The starting design was a nanobody (VHH) of 123 residues directed against a eukaryotic thioredoxin. Residues are numbered sequentially along each chain, not by an antibody scheme.

Target sequence: MSVIHIKSAAEFDTYLSKGKCAVDFTAVWCGPCQFIGPKFDALSKKYTTIQFLKVDVDEVAEIAERLAISAMPTFCFFDNGQQSVSQLVGANEKELDRKLTELESS

Starting nanobody sequence: QVQLVESGGGLVQAGGSLRLSCTASGRTSSIAHMAWFRQAPGKERDRVSAIDWSSGKAWYHDSVKGRFTISRDNAKNTVYLQMNSLKPEDTAVYYCAALAIVEGNPGAYKMYWGQGTQVTVSS

Backbone model:
Amino acid sequence: MSVIHIKSAAEFDTYLSKGKCAVDFTAVWCGPCQFIGPKFDALSKKYTTIQFLKVDVDEVAEIAERLAISAMPTFCFFDNGQQSVSQLVGANEKELDRKLTELESS
Amino acid sequence: QVQLVESGGGLVQAGGSLRLSCTASGRTSSIAHMAWFRQAPGKERDRVSAIDWSSGKAWYHDSVKGRFTISRDNAKNTVYLQMNSLKPEDTAVYYCAALAIVEGNPGAYKMYWGQGTQVTVSS
Repeated sequence: MSVIHIKSAAEFDTYLSKGKCAVDFTAVWCGPCQFIGPKFDALSKKYTTIQFLKVDVDEVAEIAERLAISAMPTFCFFDNGQQSVSQLVGANEKELDRKLTELESS
Repeated sequence: QVQLVESGGGLVQAGGSLRLSCTASGRTSSIAHMAWFRQAPGKERDRVSAIDWSSGKAWYHDSVKGRFTISRDNAKNTVYLQMNSLKPEDTAVYYCAALAIVEGNPGAYKMYWGQGTQVTVSS
């Protein structure tokens, strides 16, 4: 399943309503964000039951503001719109994989 | 904490020039990147230019490339935006932004914003 680049808050809410989602809050000028971005993309092929979303905080600031995202990258994990697994702050691939396993089995 | 203060905005005629400055204070040793954003009334905020603090490597939005130059003075913790050949469509509030390394979490950056400075380009 390919990573979906979110272009609006309405689109974001639509995806969150449909099962399990992992969200990468990112920015193009953020070094750690660019480092982990390809790893998030690769993980989308491992966890095929999870929808992988990217939100560029410079393009769609409303979503990051609504969720009080204050640092990047931040990964959020949703099950039918509810945060079922605690968020991950920072470019930590090992923790990202672990939290995705947690989300998949929840 | 990092605080950012912009200056240099104002009213200028089309074709004119302005130089914006943004001075950082607080935990400035943690700054990894600085940038200029702008927001016109009723529009989404756009990144205008950014600079890697250590290397000085810069990049620019296509709409300003060739007209605007970002630069930095590490000793003064200051970033500049030299704006030449200004057009009415450059009218916006210009915001300074910084990405700073989060203490205790080296893989995370926190974003800080200045208050904004108005640039108005009249025809």

All structures and binding outcomes here were predicted, and none was measured in an experiment.

The nanobody sat mainly against the target's loops. Target W29 was surrounded by binder residues H33 and A35 from CDR1, A50 from CDR2, A97, L99 and M111 from CDR3, and F37 and R47 from the framework. R47 also formed a salt bridge with target D58. In CDR3, binder N105, G107 and Y109 hydrogen-bonded to the backbone of target V89, A91 and M72, respectively.

Each design was made from, and compared with, the best one so far, called the baseline.

## Design 1: position 50

The first change was A to L at position 50 in CDR2, where the alanine lay against target W29. The design came out behind in the prediction. Leucine still touched W29 but found no new partner, so its extra bulk may have crowded the indole ring.

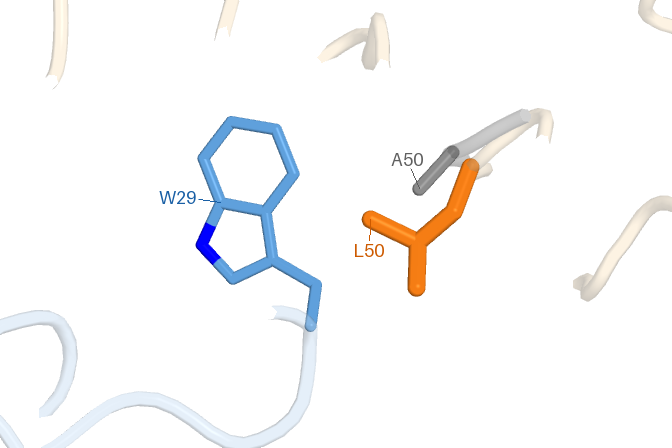
A to L at binder position 50 beside target W29, with the old side chain gray, the new one orange and target residues blue. In every panel, a dashed line is a polar contact in that particular model; the description keeps to bonds found in a majority of the models.

## Design 2: position 109

Y to F at position 109 removed a hydroxyl from a CDR3 residue that touched target C30 and P32 and shared a backbone hydrogen bond with target M72. The modelled interaction got much weaker. Phenylalanine kept the P32 contact and the hydrogen bond but lost C30, a small difference that did not by itself explain so large a drop.

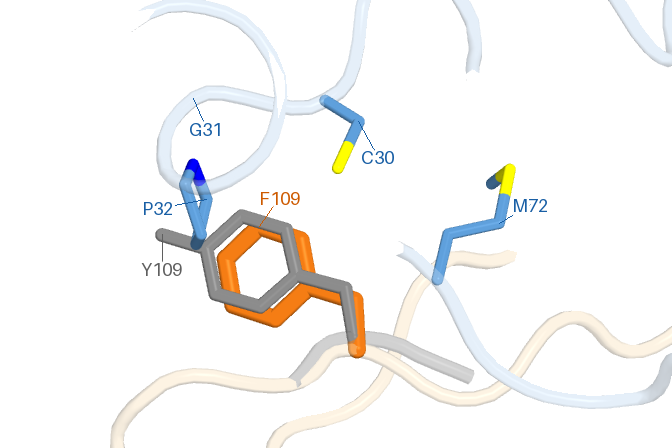
Y to F at position 109, with target C30, G31, P32 and M72.

## Design 3: position 97

In CDR3, A to F at position 97 replaced another alanine that bordered target W29. This was predicted to destabilize the complex. Phenylalanine touched W29, binder R45 gained a salt bridge with target E65, and binder M111 reached target I69 and S70. However, binder A35 and F37 lost W29, and binder L99 lost target C30, suggesting that the ring had pushed the tryptophan out of its seat.

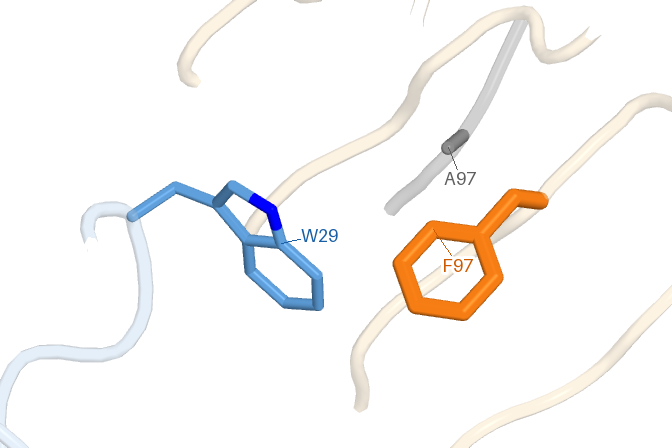
A to F at position 97, next to target W29.

## Design 4: positions 98 and 110

Two CDR3 changes came together: A to Y at position 98 and K to S at position 110. The alanine had only grazed target W29, and the lysine target S70 and A71. By the model, this design was far less likely to bind. Tyrosine made no lasting contact, serine remained marginal, and the salt bridge from binder R47 to target D58 disappeared. That loss may have contributed, but could not be assigned to either change.

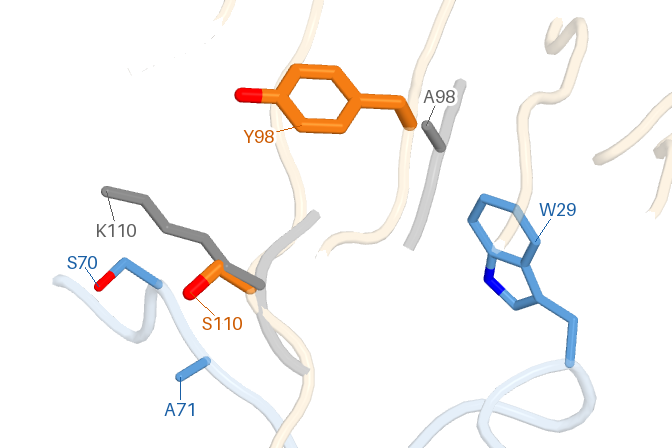
A to Y at position 98 and K to S at position 110, with target W29, S70 and A71.

## Design 5: positions 35 and 107

A to W at position 35 was paired with G to R at position 107. The CDR1 alanine had rested on target W29, and the CDR3 glycine had a backbone hydrogen bond with target A91. The pair was expected to hurt badly, and the nanobody could no longer be placed reliably. Either large side chain might have obstructed a close approach.

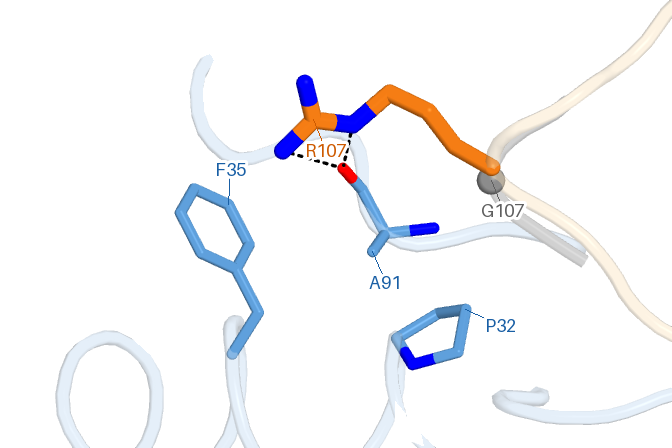
G to R at position 107, with target P32, F35 and A91.

## Design 6: position 57

K to R at position 57 exchanged one positive side chain for another at a CDR2 site without consistent target contact. The prediction was essentially unchanged. Arginine also stayed clear of the target, which probably explained the indifference, and the baseline kept its lysine.

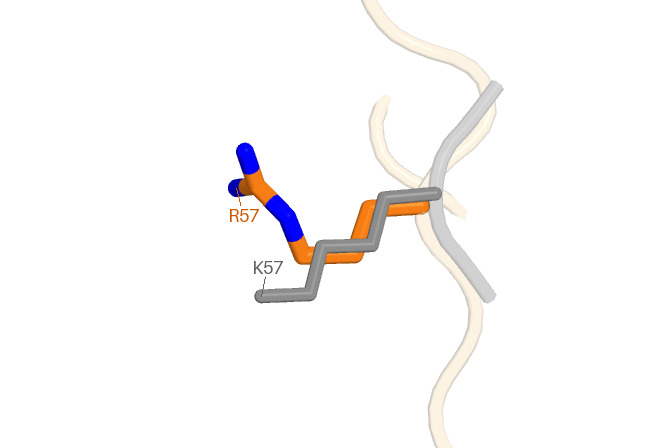
K to R at position 57, with no target residue close enough to be drawn.

## Design 7: position 97

A to M at position 97 put a flexible chain where alanine had touched target W29. The modelled interaction got weaker. Methionine met W29 and binder M111 gained target S70, but binder A35 lost W29 and binder L99 lost target C30. Phenylalanine had caused those losses too, pointing to a shortage of room at this site.

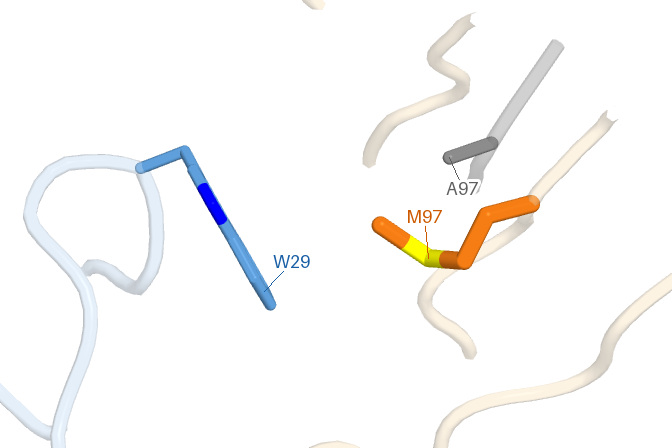
A to M at position 97, beside target W29.

## Design 8: position 59

The next change was W to H at position 59, a CDR2 tryptophan that did not regularly touch the target. This design came out ahead in the prediction and became the baseline. Histidine made no regular contact either, so the contacts did not explain the gain. A smaller, more polar ring may have acted indirectly on neighboring binder residues.

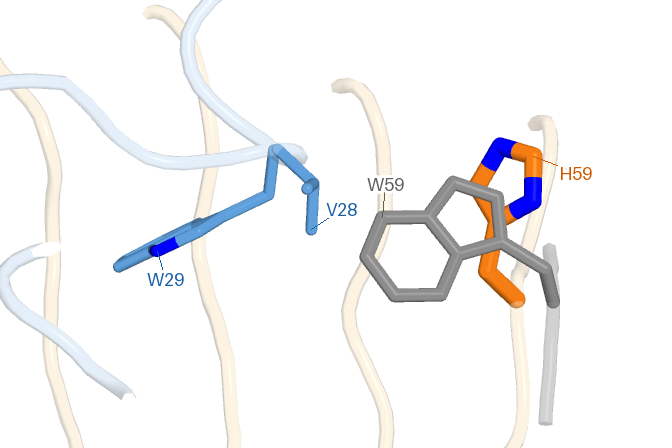
W to H at position 59, with target V28 and W29.

## Design 9: positions 108 and 109

A to S at position 108 was combined with Y to F at position 109. The CDR3 alanine had lain against target V89, while the tyrosine touched target C30 and P32 and bonded to M72 through its backbone. Together they were predicted to destabilize the complex severely, and no dependable binding arrangement emerged. Phenylalanine had already been costly alone, so the part played by serine remained unknown.

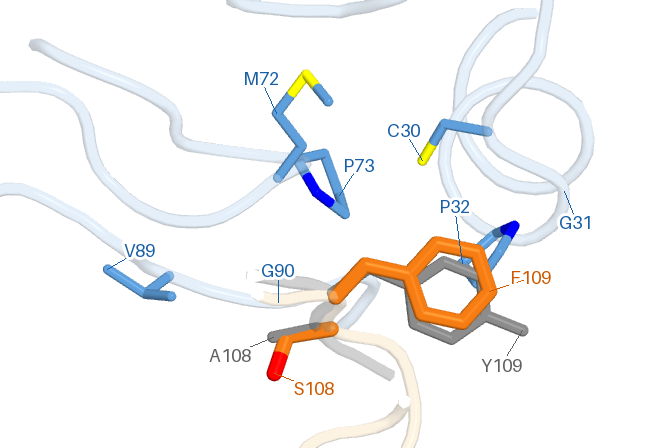
A to S at position 108 and Y to F at position 109, with target residues including C30, P32, M72 and V89.

## Design 10: position 99

L to Y at position 99 replaced a CDR3 leucine that touched target W29 and C30. The change was expected to hurt. Tyrosine kept C30, reached target M72 and hydrogen-bonded to target D58, while binder R47 added a salt bridge with target E59. Yet position 99 lost W29, as did binder A97 and M111. The new polar contacts apparently did not repay the lost packing.

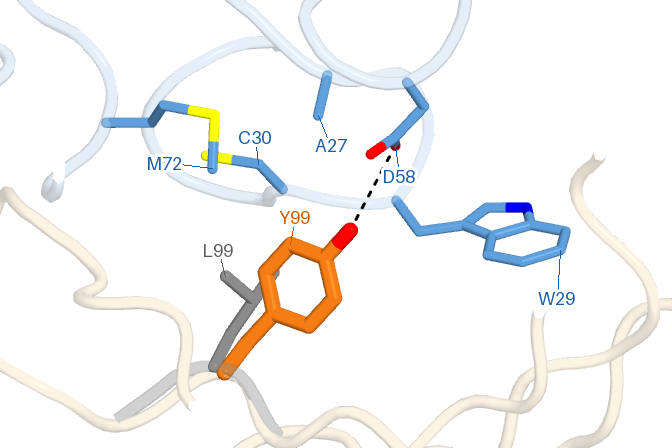
L to Y at position 99, with target A27, W29, C30, D58 and M72.

## Design 11: positions 107 and 109

This design carried G to L at position 107 and Y to K at position 109. The old residues had backbone hydrogen bonds with target A91 and M72, respectively, and the tyrosine also touched target C30 and P32. The prediction put it far behind. Both bonds survived, and leucine pressed against target G90, A91 and N92, but lysine lost C30 and binder A50 lost target W29. Leucine may have shifted the loop, though neither change was isolated.

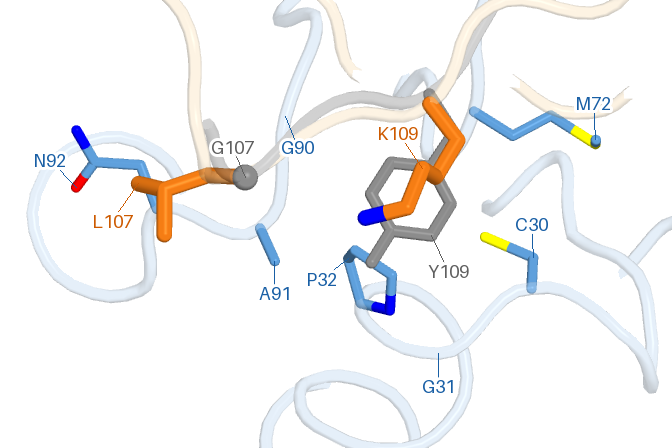
G to L at position 107 and Y to K at position 109, with target residues including C30, P32, M72 and A91.

## Design 12: positions 102 and 108

In CDR3, V to Y at position 102 accompanied A to S at position 108. The valine had brushed target A71, and the alanine had touched target V89. Binding became much less likely by the model, which left the nanobody's placement uncertain. Serine at 108 had now appeared in two such designs, a suggestive pattern, but each had a second change.

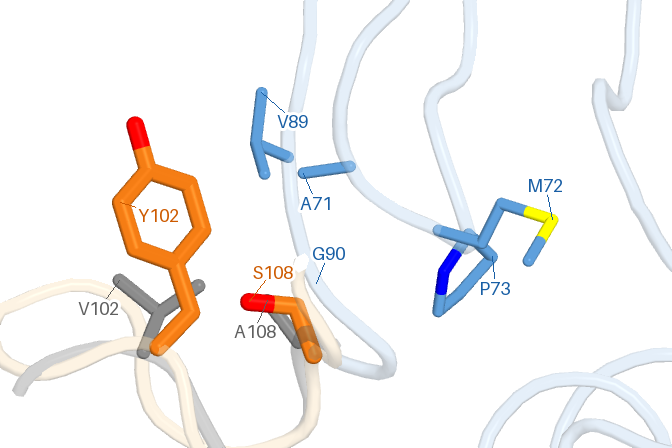
V to Y at position 102 and A to S at position 108, with target A71, M72, P73, V89 and G90.

## Design 13: position 99

L to V at position 99 shortened the side chain that touched target W29 and C30. The modelled interaction weakened sharply. Valine kept W29 but lost C30, binder A35 and F37 lost W29, and F37 also lost target D58. Together with the tyrosine result, this suggested that leucine had the shape to reach both target residues without disturbing its neighbors.

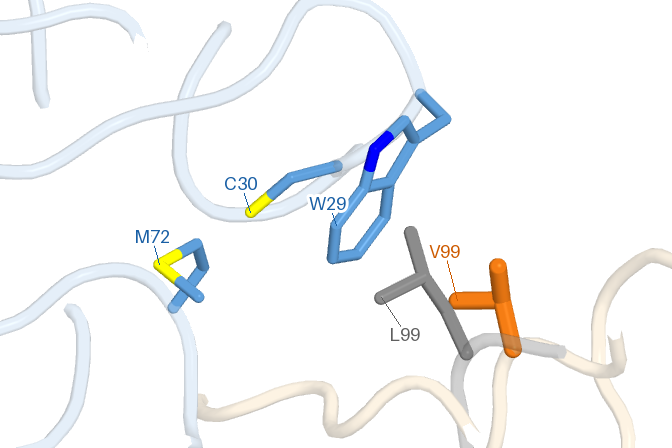
L to V at position 99, with target W29, C30 and M72.

## Design 14: position 108

A to N at position 108 was a single change to the alanine lying against target V89. It was expected to hurt greatly, and the model produced no trustworthy complex. A larger, polar group probably fitted poorly against the nonpolar valine, a reading also consistent with both serine designs.

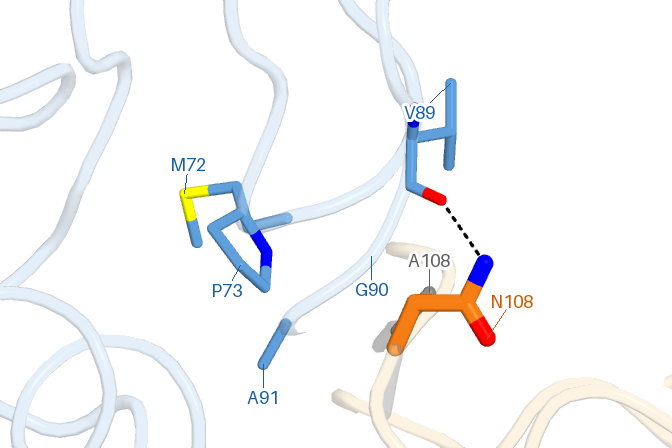
A to N at position 108, with target M72, P73, V89, G90 and A91.

## Design 15: position 111

M to K at position 111 put a positive charge into CDR3. In the baseline, methionine touched target W29 and M72 and had a backbone hydrogen bond with target S70. The change was predicted to stabilize the complex and was carried forward. Lysine gave up M72 and S70 but kept W29 and formed a salt bridge with target D58. Its methylene chain could probably lie along the indole while its amine reached the carboxylate.

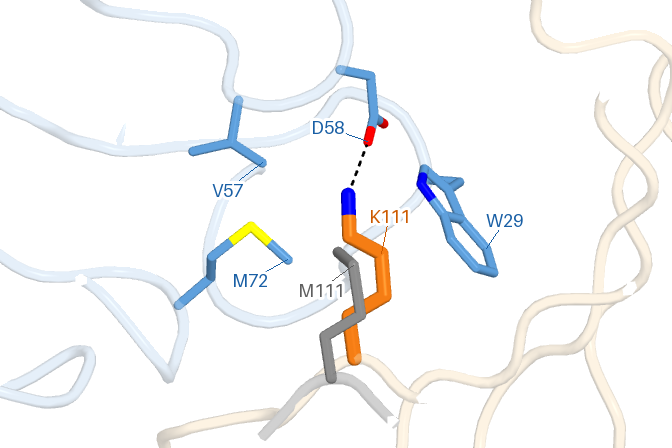
M to K at position 111, with target W29, V57, D58 and M72.

## Design 16: position 110

K to H at position 110 replaced a lysine that had only slight contact with target S70 and A71. The design fell behind in the prediction. Histidine hydrogen-bonded to the S70 backbone, but binder H33 lost a bond that it made in this baseline to the backbone of target G31. The new bond may have come at the price of a poorer fit elsewhere.

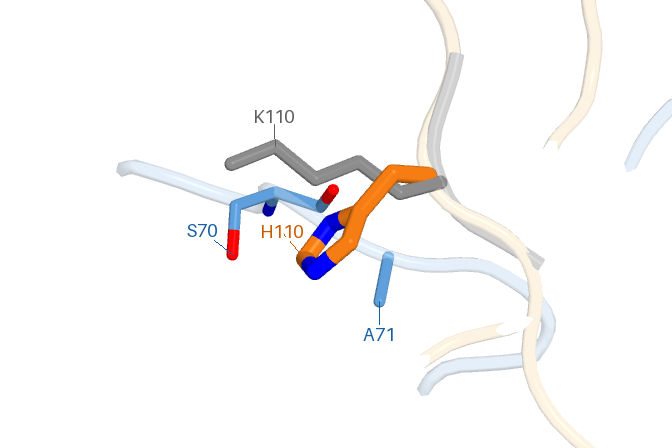
K to H at position 110, with target S70 and A71.

## Design 17: position 107

G to I at position 107 added a branched side chain at the backbone hydrogen bond with target A91. By the model, the result was far less likely to bind. Isoleucine kept the bond and touched target G90, A91 and N92, so no lost contact explained the drop. With the arginine and leucine designs, it suggested that the loop needed glycine's small size or backbone freedom.

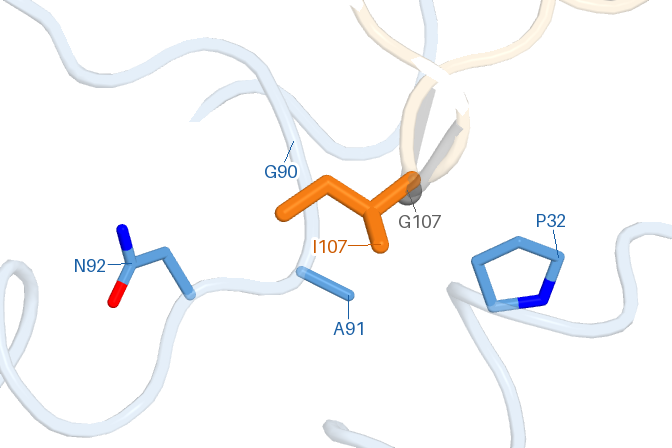
G to I at position 107, with target P32, G90, A91 and N92.

## Design 18: positions 33 and 109

H to A at position 33 was made together with Y to E at position 109. The CDR1 histidine had touched target W29 and hydrogen-bonded to the backbone of target W29 and G31. The tyrosine had touched target C30 and P32, with a backbone bond to M72. The modelled interaction got stronger, and both changes entered the baseline.

Alanine kept only the packing against W29, while glutamate kept P32 and the M72 bond. These contacts did not explain the gain, and neither change could be credited alone. Since glutamate lost C30 just as phenylalanine had, that contact was apparently not essential.

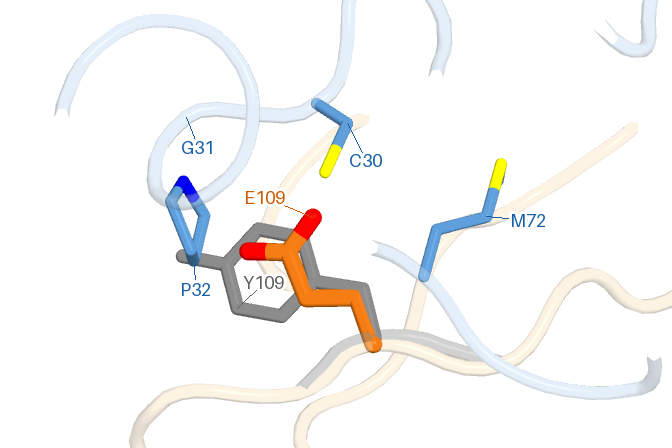
Y to E at position 109, with target C30, G31, P32 and M72.

## The final design

Design 18 was the best overall and came out far ahead of the start in the prediction, with a confidently modelled interface. It carried H to A at position 33, W to H at position 59, Y to E at position 109 and M to K at position 111.

Final nanobody sequence: QVQLVESGGGLVQAGGSLRLSCTASGRTSSIAAMAWFRQAPGKERDRVSAIDWSSGKAHYHDSVKGRFTISRDNAKNTVYLQMNSLKPEDTAVYYCAALAIVEGNPGAEKKYWGQGTQVTVSS

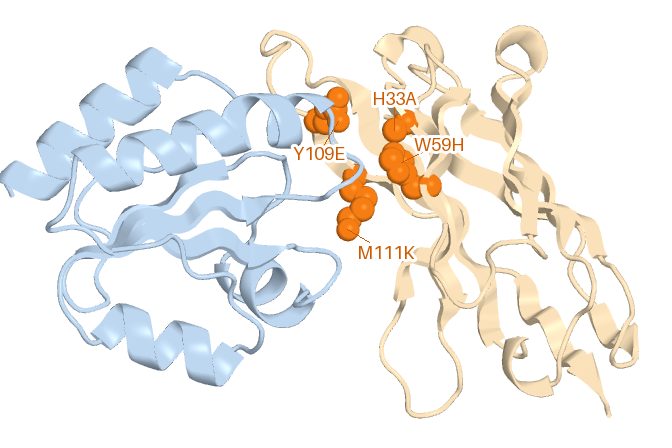
The final complex, with the target pale blue, the binder pale orange and the side chains that differ from the start as orange spheres.

## What this target wants from a binder

The predictions favored a close-fitting pocket around target W29, lined by binder A33, A35, F37, R47, A50, A97, L99 and K111. Positions 50 and 97 preferred alanine to the larger residues tried, and position 99 preferred leucine, which also reached target C30. Beside the pocket, they favored positive charge facing target D58, supplied by binder R47 and K111.

In CDR3, the favored design kept hydrogen bonds from binder positions 105, 107 and 109 to the backbone of target V89, A91 and M72, with glycine at 107 and alanine at 108. Glutamate at 109 was supported only alongside alanine at 33, and histidine at 59 was favored without a clear contact.

The predictions argued against added bulk at 50, 97 or 107, polar replacements at 108, phenylalanine at 109, and any new contact that cost the packing around target W29.